Binder design against the UPF0311 protein WSK_2983

A lone isoleucine stands out at this site on WSK_2983, a UPF0311 protein from Sphingomonadaceae: it sits on a helix, while the rest of the site consists of loops and strands. The binder is an 84-residue minibinder. All structures here are models, and every change in binding comes from calculation, with nothing measured.

Target sequence: MADTRHLFRIDVELGPMLDIGAVPAGHRRVIPITGGSFSGERLSGKVLPGGADWNLVRPDGTVYLWARYTLQADDGTLIMITNDGLQPGDPATMARILAGEPIDMSAWYAKTRPTFEVAGDKYAWLNQRIFVGSLLPAGPTAVSIDIEEML

Starting binder sequence: MRLRRRVSEDGSHETVEVDNLTLADLDEVRRLTLAGRNAAARRALRRAAERRRSGTVELWYPGEDEDGKKMLYPATIRVRFPGQ

That isoleucine is the target's Ile97. In the starting model, Trp60 on the binder's third strand lies against it, between the target's Gly100–Ile103 loop and Pro137–Gly139 strand. The binder's fourth strand, Lys69 to Pro74, runs along the target's Gly100–Met105 stretch. From the binder's second helix, Arg43 hydrogen-bonds to the target's Ser37 and Arg47 pairs with its Glu13. Each variant is made from, and compared with, the best design so far, called the parent.

1. With p.Trp60Phe, predicted binding is improved. The smaller ring keeps the packing against the target's Ile97, Gly100, Ile103 and Pro137–Gly139, and the backbone hydrogen bond to Ala138 survives. It gives up Glu101 and reaches Pro140 instead. A plain phenyl ring probably fits this largely nonpolar hollow more neatly than an indole. This variant becomes the parent.

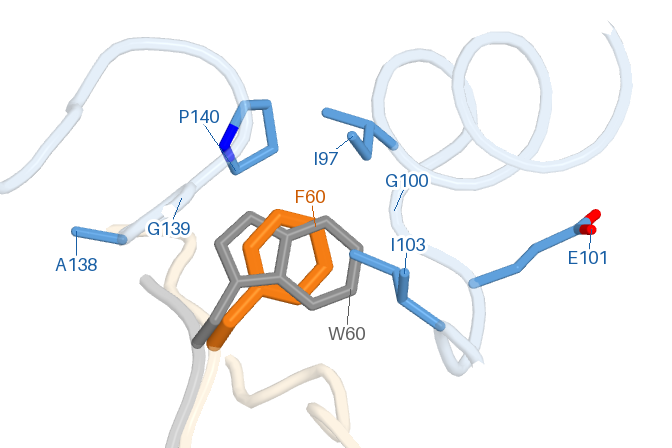
The p.Trp60Phe swap near Ile97, Ile103 and Pro140, with the old side chain gray, the new one orange and target residues blue. These views use one predicted model apiece and draw its polar contacts as dashes; the text goes by what most predictions agree on, which may be fewer bonds.

2. The swap p.Lys70Pro leaves predicted binding about the same. Lys70, on the fourth strand, holds the target's Met105 through a backbone hydrogen bond. Proline keeps that bond, presumably through its carbonyl since it has no amide hydrogen, and adds packing against Met105. The extra contact brings no evident gain, so the parent stays.

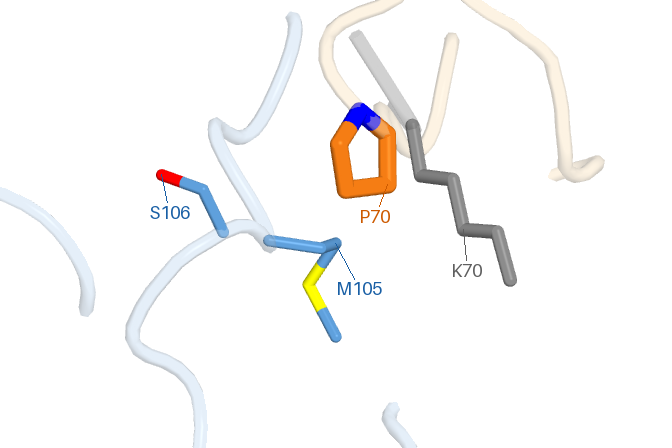
The p.Lys70Pro swap beside the target's Met105 and Ser106.

3. Together, p.Glu58Asp/p.Phe60Met/p.Lys70Glu/p.Tyr73Phe are expected to reduce affinity sharply. The binder can no longer be placed reliably on the target. In the parent, Glu58 rests on the target's Pro140, Phe60 fills the hollow, Lys70 bonds to Met105 and Tyr73 lies on Pro102. Trading the ring at 60 for a flexible chain is a plausible cause, but the swaps cannot be separated, and all are dropped.

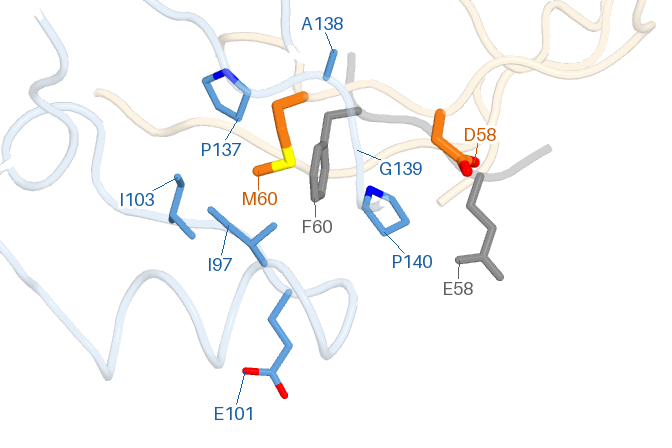
The p.Phe60Met and p.Glu58Asp swaps, with the target's Ile97, Ile103 and Pro137–Pro140.

4. For p.Ala40Leu/p.Arg43Ile/p.Glu58Thr/p.Leu72Ile, predicted binding is greatly reduced, and no dependable model of the complex emerges. Isoleucine cannot reproduce the parent's Arg43 salt bridge to the target's Glu13 or its hydrogen bond to Ser37. Branching at 72 may also disturb the packing on Ile103, Met105 and Pro137, while the other swaps alter side chains near Ala142 and Pro140. Any of these could contribute, and none is kept.

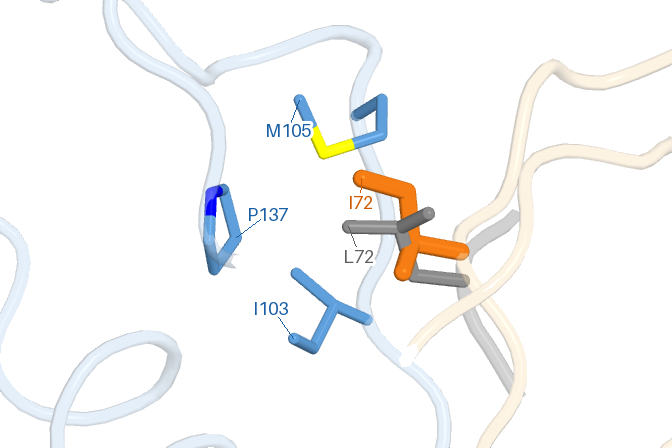
The p.Leu72Ile swap among the target's Ile103, Met105 and Pro137.

5. On its own, p.Met71Leu is expected to reduce affinity severely. Met71 lies across the target's Pro102, Ile103 and Asp104, and with leucine there the binding mode becomes uncertain. Both side chains are hydrophobic, so shape is the likely issue: a slender, flexible methionine may follow this loop in a way that a forked leucine cannot. Methionine stays.

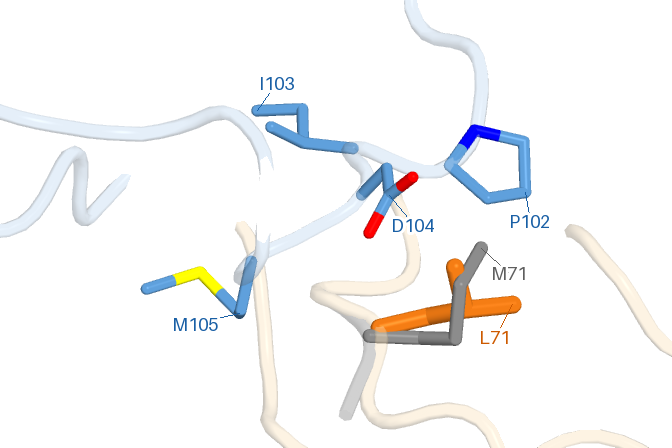
The p.Met71Leu swap alongside the target's Pro102–Met105.

6. Predicted binding is reduced by p.Phe60Tyr. Tyrosine gains a hydrogen bond to the backbone of the target's Glu101 and still contacts Ile97, Ile103 and Ala138, but it loses the packing on Gly100, Pro137, Gly139 and Pro140. The binder's Arg43 also stops packing on the target's Ser37. Satisfying the hydroxyl seems to shift the ring, costing more than the bond returns, and the parent keeps phenylalanine.

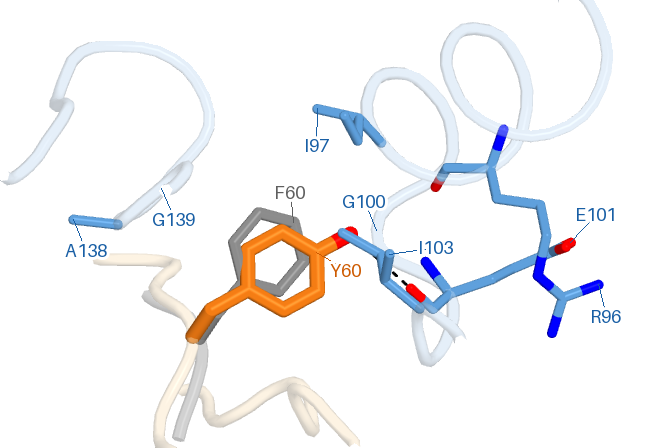
The p.Phe60Tyr swap near the target's Ile97, Glu101, Ile103 and Ala138.

7. The swap p.Ala40Val is expected to enhance affinity. On the binder's second helix, Ala40 only grazes the target's Ala142, whereas valine packs against it. The added methyl groups probably close a small gap between nonpolar surfaces. Val40 is carried forward.

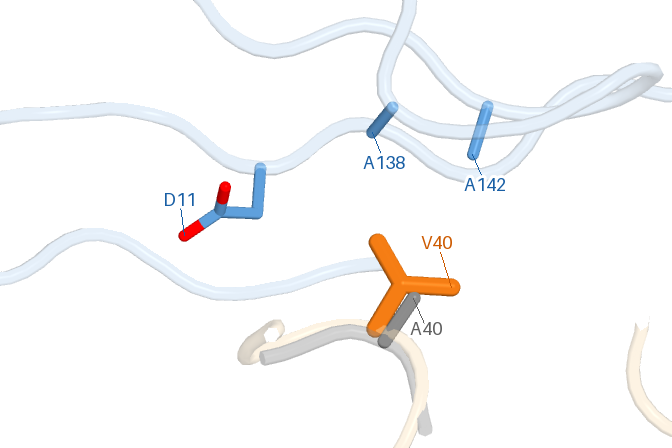
The p.Ala40Val swap, with the target's Asp11, Ala138 and Ala142.

8. With p.Leu59Tyr, predicted binding is reduced. Leucine and tyrosine at this third-strand position both just brush the target's Ala138–Pro140, so the ring adds no useful contact. Elsewhere, the binder's Arg43 loses a hydrogen bond to the backbone of the target's Gly36, which suggests that the bulk is felt indirectly. The swap is discarded.

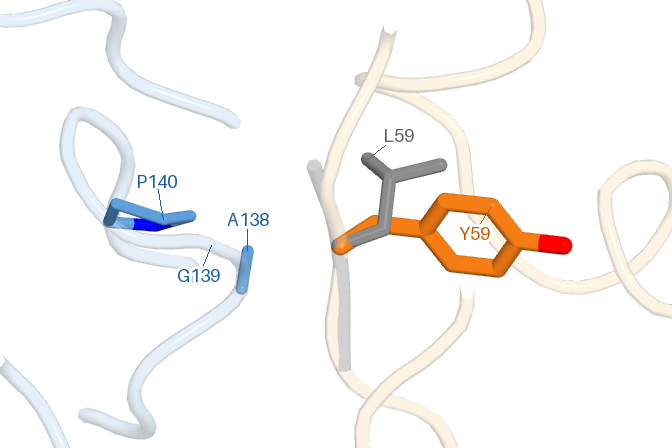
The p.Leu59Tyr swap beside the target's Ala138–Pro140.

9. A large drop in predicted binding follows p.Pro74Phe. Pro74, on the fourth strand, nestles against the target's Gly100, Glu101 and Pro102. Phenylalanine keeps Gly100 and reaches Pro140 but leaves Glu101 and Pro102. Proline's compact ring and restrained backbone probably match this bend in the target loop better, and it is retained.

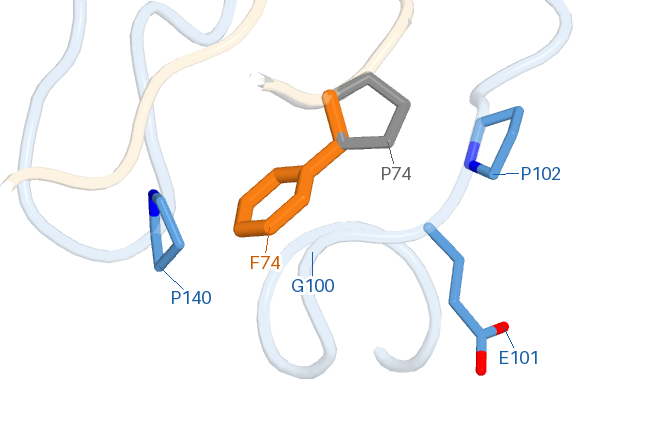
The p.Pro74Phe swap, with the target's Gly100–Pro102 and Pro140.

10. For p.Leu59Val, predicted binding is improved. Valine makes the same glancing approach to the target's Ala138–Pro140 as leucine, so the contacts do not explain the gain. Valine favors strands and may steady the one carrying Phe60, and a preference for less bulk would also fit the tyrosine result. Val59 enters the parent.

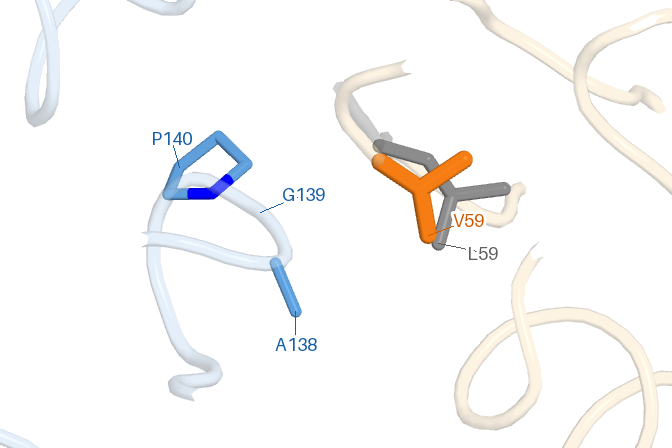
The p.Leu59Val swap next to the target's Ala138–Pro140.

11. The combination p.His13Arg/p.Ala48Leu/p.Glu58Leu/p.Lys70Pro is expected to enhance affinity. Leu58 keeps the packing on the target's Pro140, adds Gly100 and removes a charge from a nonpolar patch. Pro70 again packs on Met105, although that swap was neutral alone in an earlier parent. The binder's Arg13, in a loop, skims the target's Gly100–Pro102, where histidine had no stable contact in the parent. Position 48, on the second helix, has no lasting target contact before or after. The gain cannot be assigned to one swap, and all four go forward.

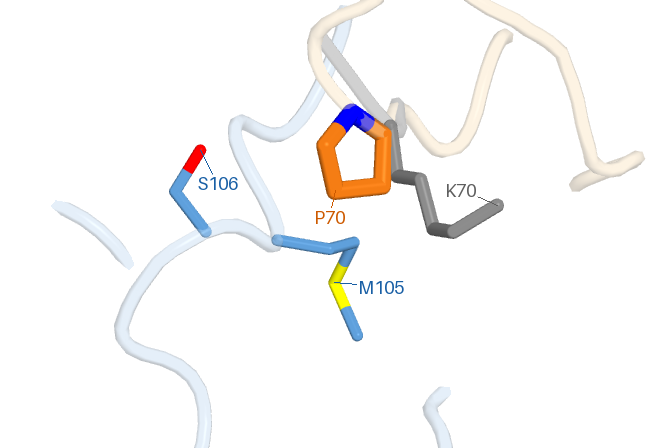
The p.Lys70Pro swap from this variant, with the target's Met105 and Ser106.

12. With p.Leu58Val, predicted binding is essentially unchanged. The shorter side chain still rests on the target's Pro140 but no longer reaches Gly100, while the binder's Pro70 picks up the target's Ser106. Either these changes offset each other or the Gly100 contact matters little. The parent keeps leucine.

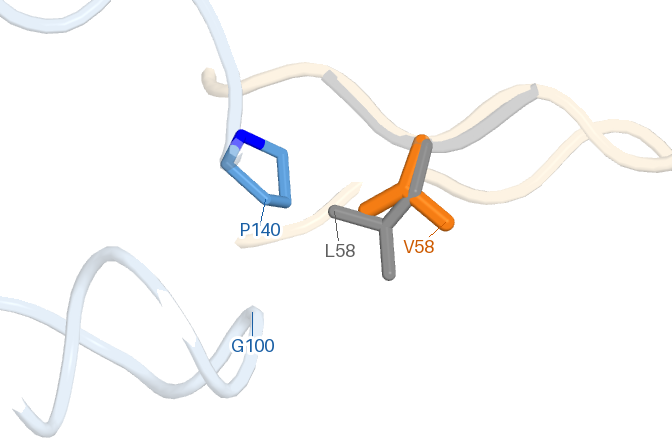
The p.Leu58Val swap near the target's Gly100 and Pro140.

13. Predicted binding is much reduced for p.Asp19Thr/p.Ala35Ile/p.Leu58Thr/p.Phe60Trp. Binder positions 19 and 35 form no persistent target contacts either way. Thr58 trades packing on the target's Gly100 and Pro140 for a backbone hydrogen bond to Gly139, and Trp60 packs only on Ile97, Pro137 and Ala138. The binder's Asn38 and Arg43 lose hydrogen bonds to the target backbone at Ala138 and Gly36, and Val40 replaces Ala39 against the target's Asp11. The binder appears to have shifted. Tryptophan is a suspect, given the first variant, but is not isolated here, and the set is dropped.

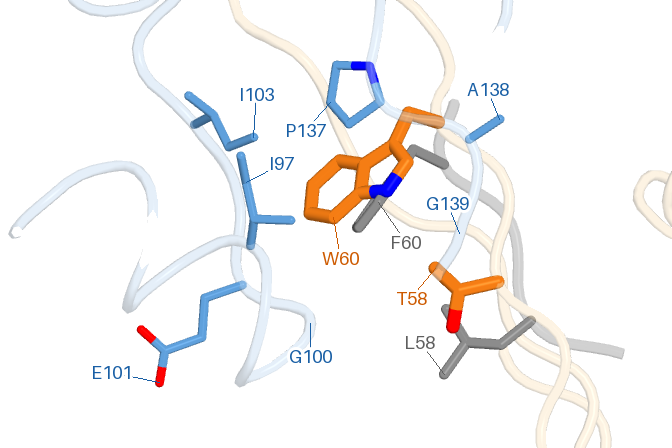
The p.Phe60Trp and p.Leu58Thr swaps, with the target's Ile97, Gly100 and Pro137–Gly139.

14. The swap p.Leu58Ile makes no appreciable difference to predicted binding. Like valine, isoleucine holds the target's Pro140 and lets go of Gly100. Covering the proline with an aliphatic side chain seems to be enough, whatever the branching. The parent is unchanged.

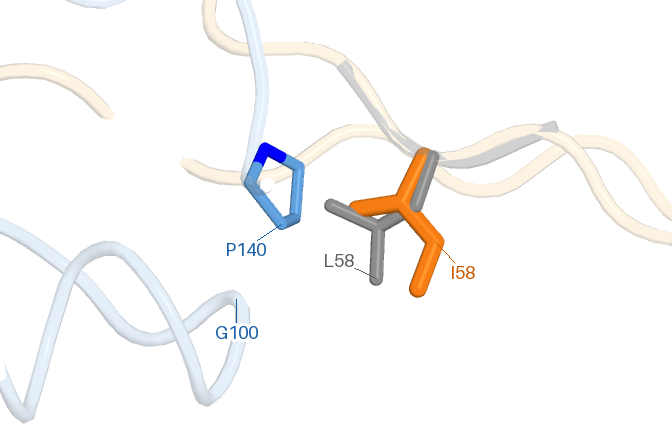
The p.Leu58Ile swap beside the target's Gly100 and Pro140.

15. Introducing p.Arg13Trp is expected to reduce affinity substantially. Tryptophan packs on the target's Pro102, which arginine only skims, but the binder's Phe60 loses Pro140 and its Asn38 loses the hydrogen bond to Ala138. Val40 again takes over the target's Asp11 from Ala39. A rigid ring at the rim may lever the binder away from better contacts, so arginine stays.

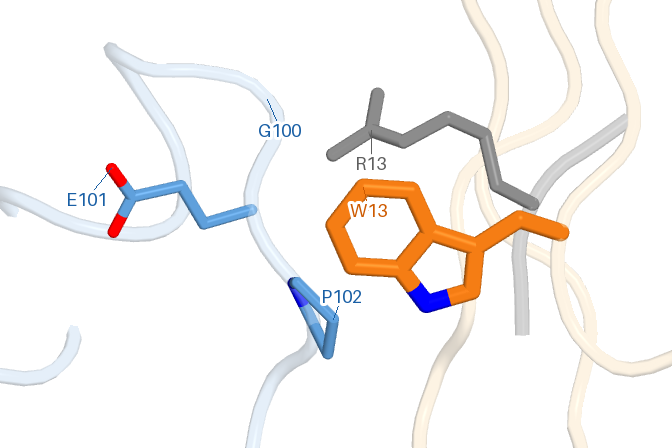
The p.Arg13Trp swap by the target's Gly100–Pro102.

16. With p.Phe60Leu, predicted binding falls steeply. Leucine packs only on the target's Ile97 and Pro137, and the backbone hydrogen bond from position 60 to Ala138 disappears. The binder's Asn38 and Arg43 also lose their bonds to the target backbone, while Val40 meets the target's Asp11. Hydrophobicity alone seems insufficient, since the hollow apparently needs the breadth of a flat ring. Phe60 remains.

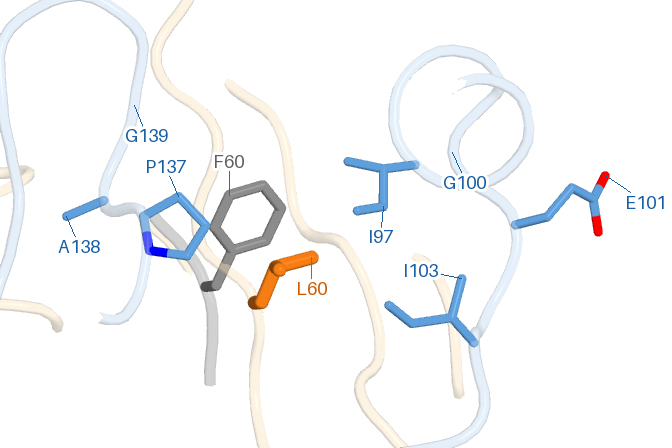
The p.Phe60Leu swap among the target's Ile97, Ile103 and Pro137–Gly139.

17. The set p.Ala39Pro/p.Val59Leu/p.Phe60Ile/p.Tyr73Phe is expected to reduce affinity heavily, and it yields no trustworthy placement on the target. It removes the ring at 60 and undoes the favorable swap at 59. It also puts proline where the helical Ala39 packs on the target's Asp11, and strips the hydroxyl from Tyr73, which lies on Pro102. Losing the ring could be enough, judging by leucine at 60, but the causes are entangled. None of these swaps is adopted.

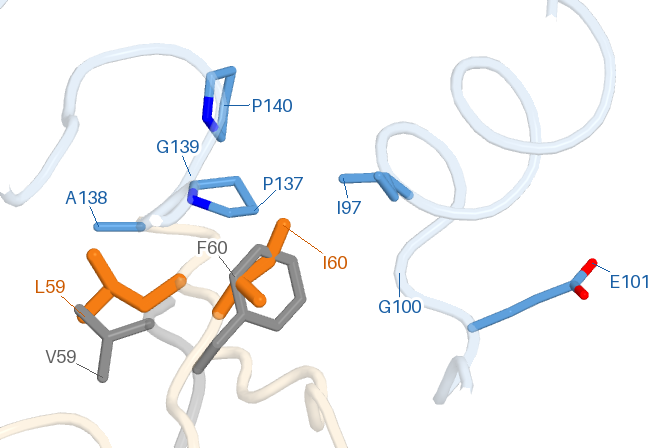
The p.Phe60Ile and p.Val59Leu swaps, with the target's Ile97 and Pro137–Pro140.

18. For p.Lys69Arg, predicted binding is about unchanged. Lys69, on the fourth strand, packs on the target's Asp104 and Ser106 and forms a salt bridge with Asp104. Arginine makes only slight contact with them and loses the bridge, while the binder's Pro70 gains Ser106. This ion pair probably contributes little, as is common at an exposed edge. Lysine is kept.

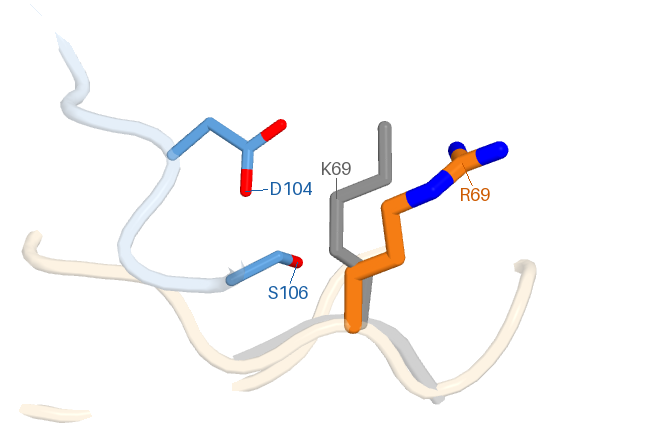
The p.Lys69Arg swap near the target's Asp104 and Ser106.

The best design overall is variant 11, which differs from the start by p.His13Arg/p.Ala40Val/p.Ala48Leu/p.Glu58Leu/p.Leu59Val/p.Trp60Phe/p.Lys70Pro. Its predicted binding is greatly improved over the starting design, and its interface is modelled with confidence.

Final binder sequence: MRLRRRVSEDGSRETVEVDNLTLADLDEVRRLTLAGRNAVARRALRRLAERRRSGTVLVFYPGEDEDGKPMLYPATIRVRFPGQ

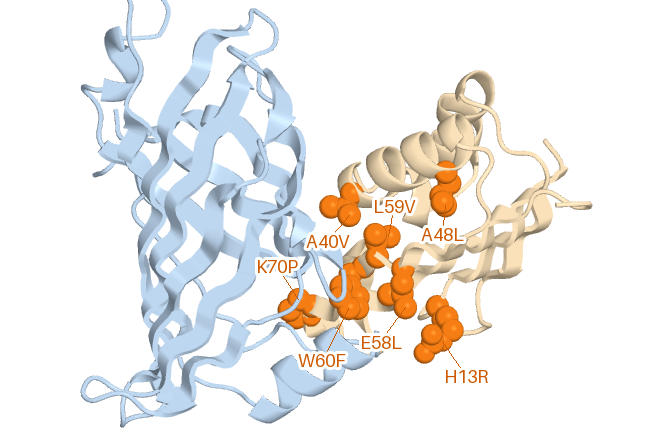
The whole final complex, with the target pale blue, the binder pale orange and the side chains that differ from the start as orange spheres.

The predictions favor a binder centered on phenylalanine at 60, packed between the target's Ile97, Gly100, Ile103 and Pro137–Pro140 and bonded to the backbone of Ala138. Tryptophan, tyrosine and leucine all fare worse there. Beside it, leucine, valine or isoleucine at 58 covers the target's Pro140, and a compact valine suits 59.

Along the target's Gly100–Ser106 loop, the models favor the flexible Met71 and the compact Pro74, with Pro70 and Leu72 making backbone hydrogen bonds to Met105 and Ile103. Position 69 accepts lysine or arginine, and 70 lysine or proline. On the binder's helix, valine at 40 meets the target's Ala142, while Arg43 and Arg47 pair with its Glu13, though neither arginine is tested alone.

The predictions disfavor tryptophan at 13, tyrosine at 59, leucine at 71 and phenylalanine at 74. More generally, they argue against gaining a contact at the expense of the packing and backbone hydrogen bonds already in place.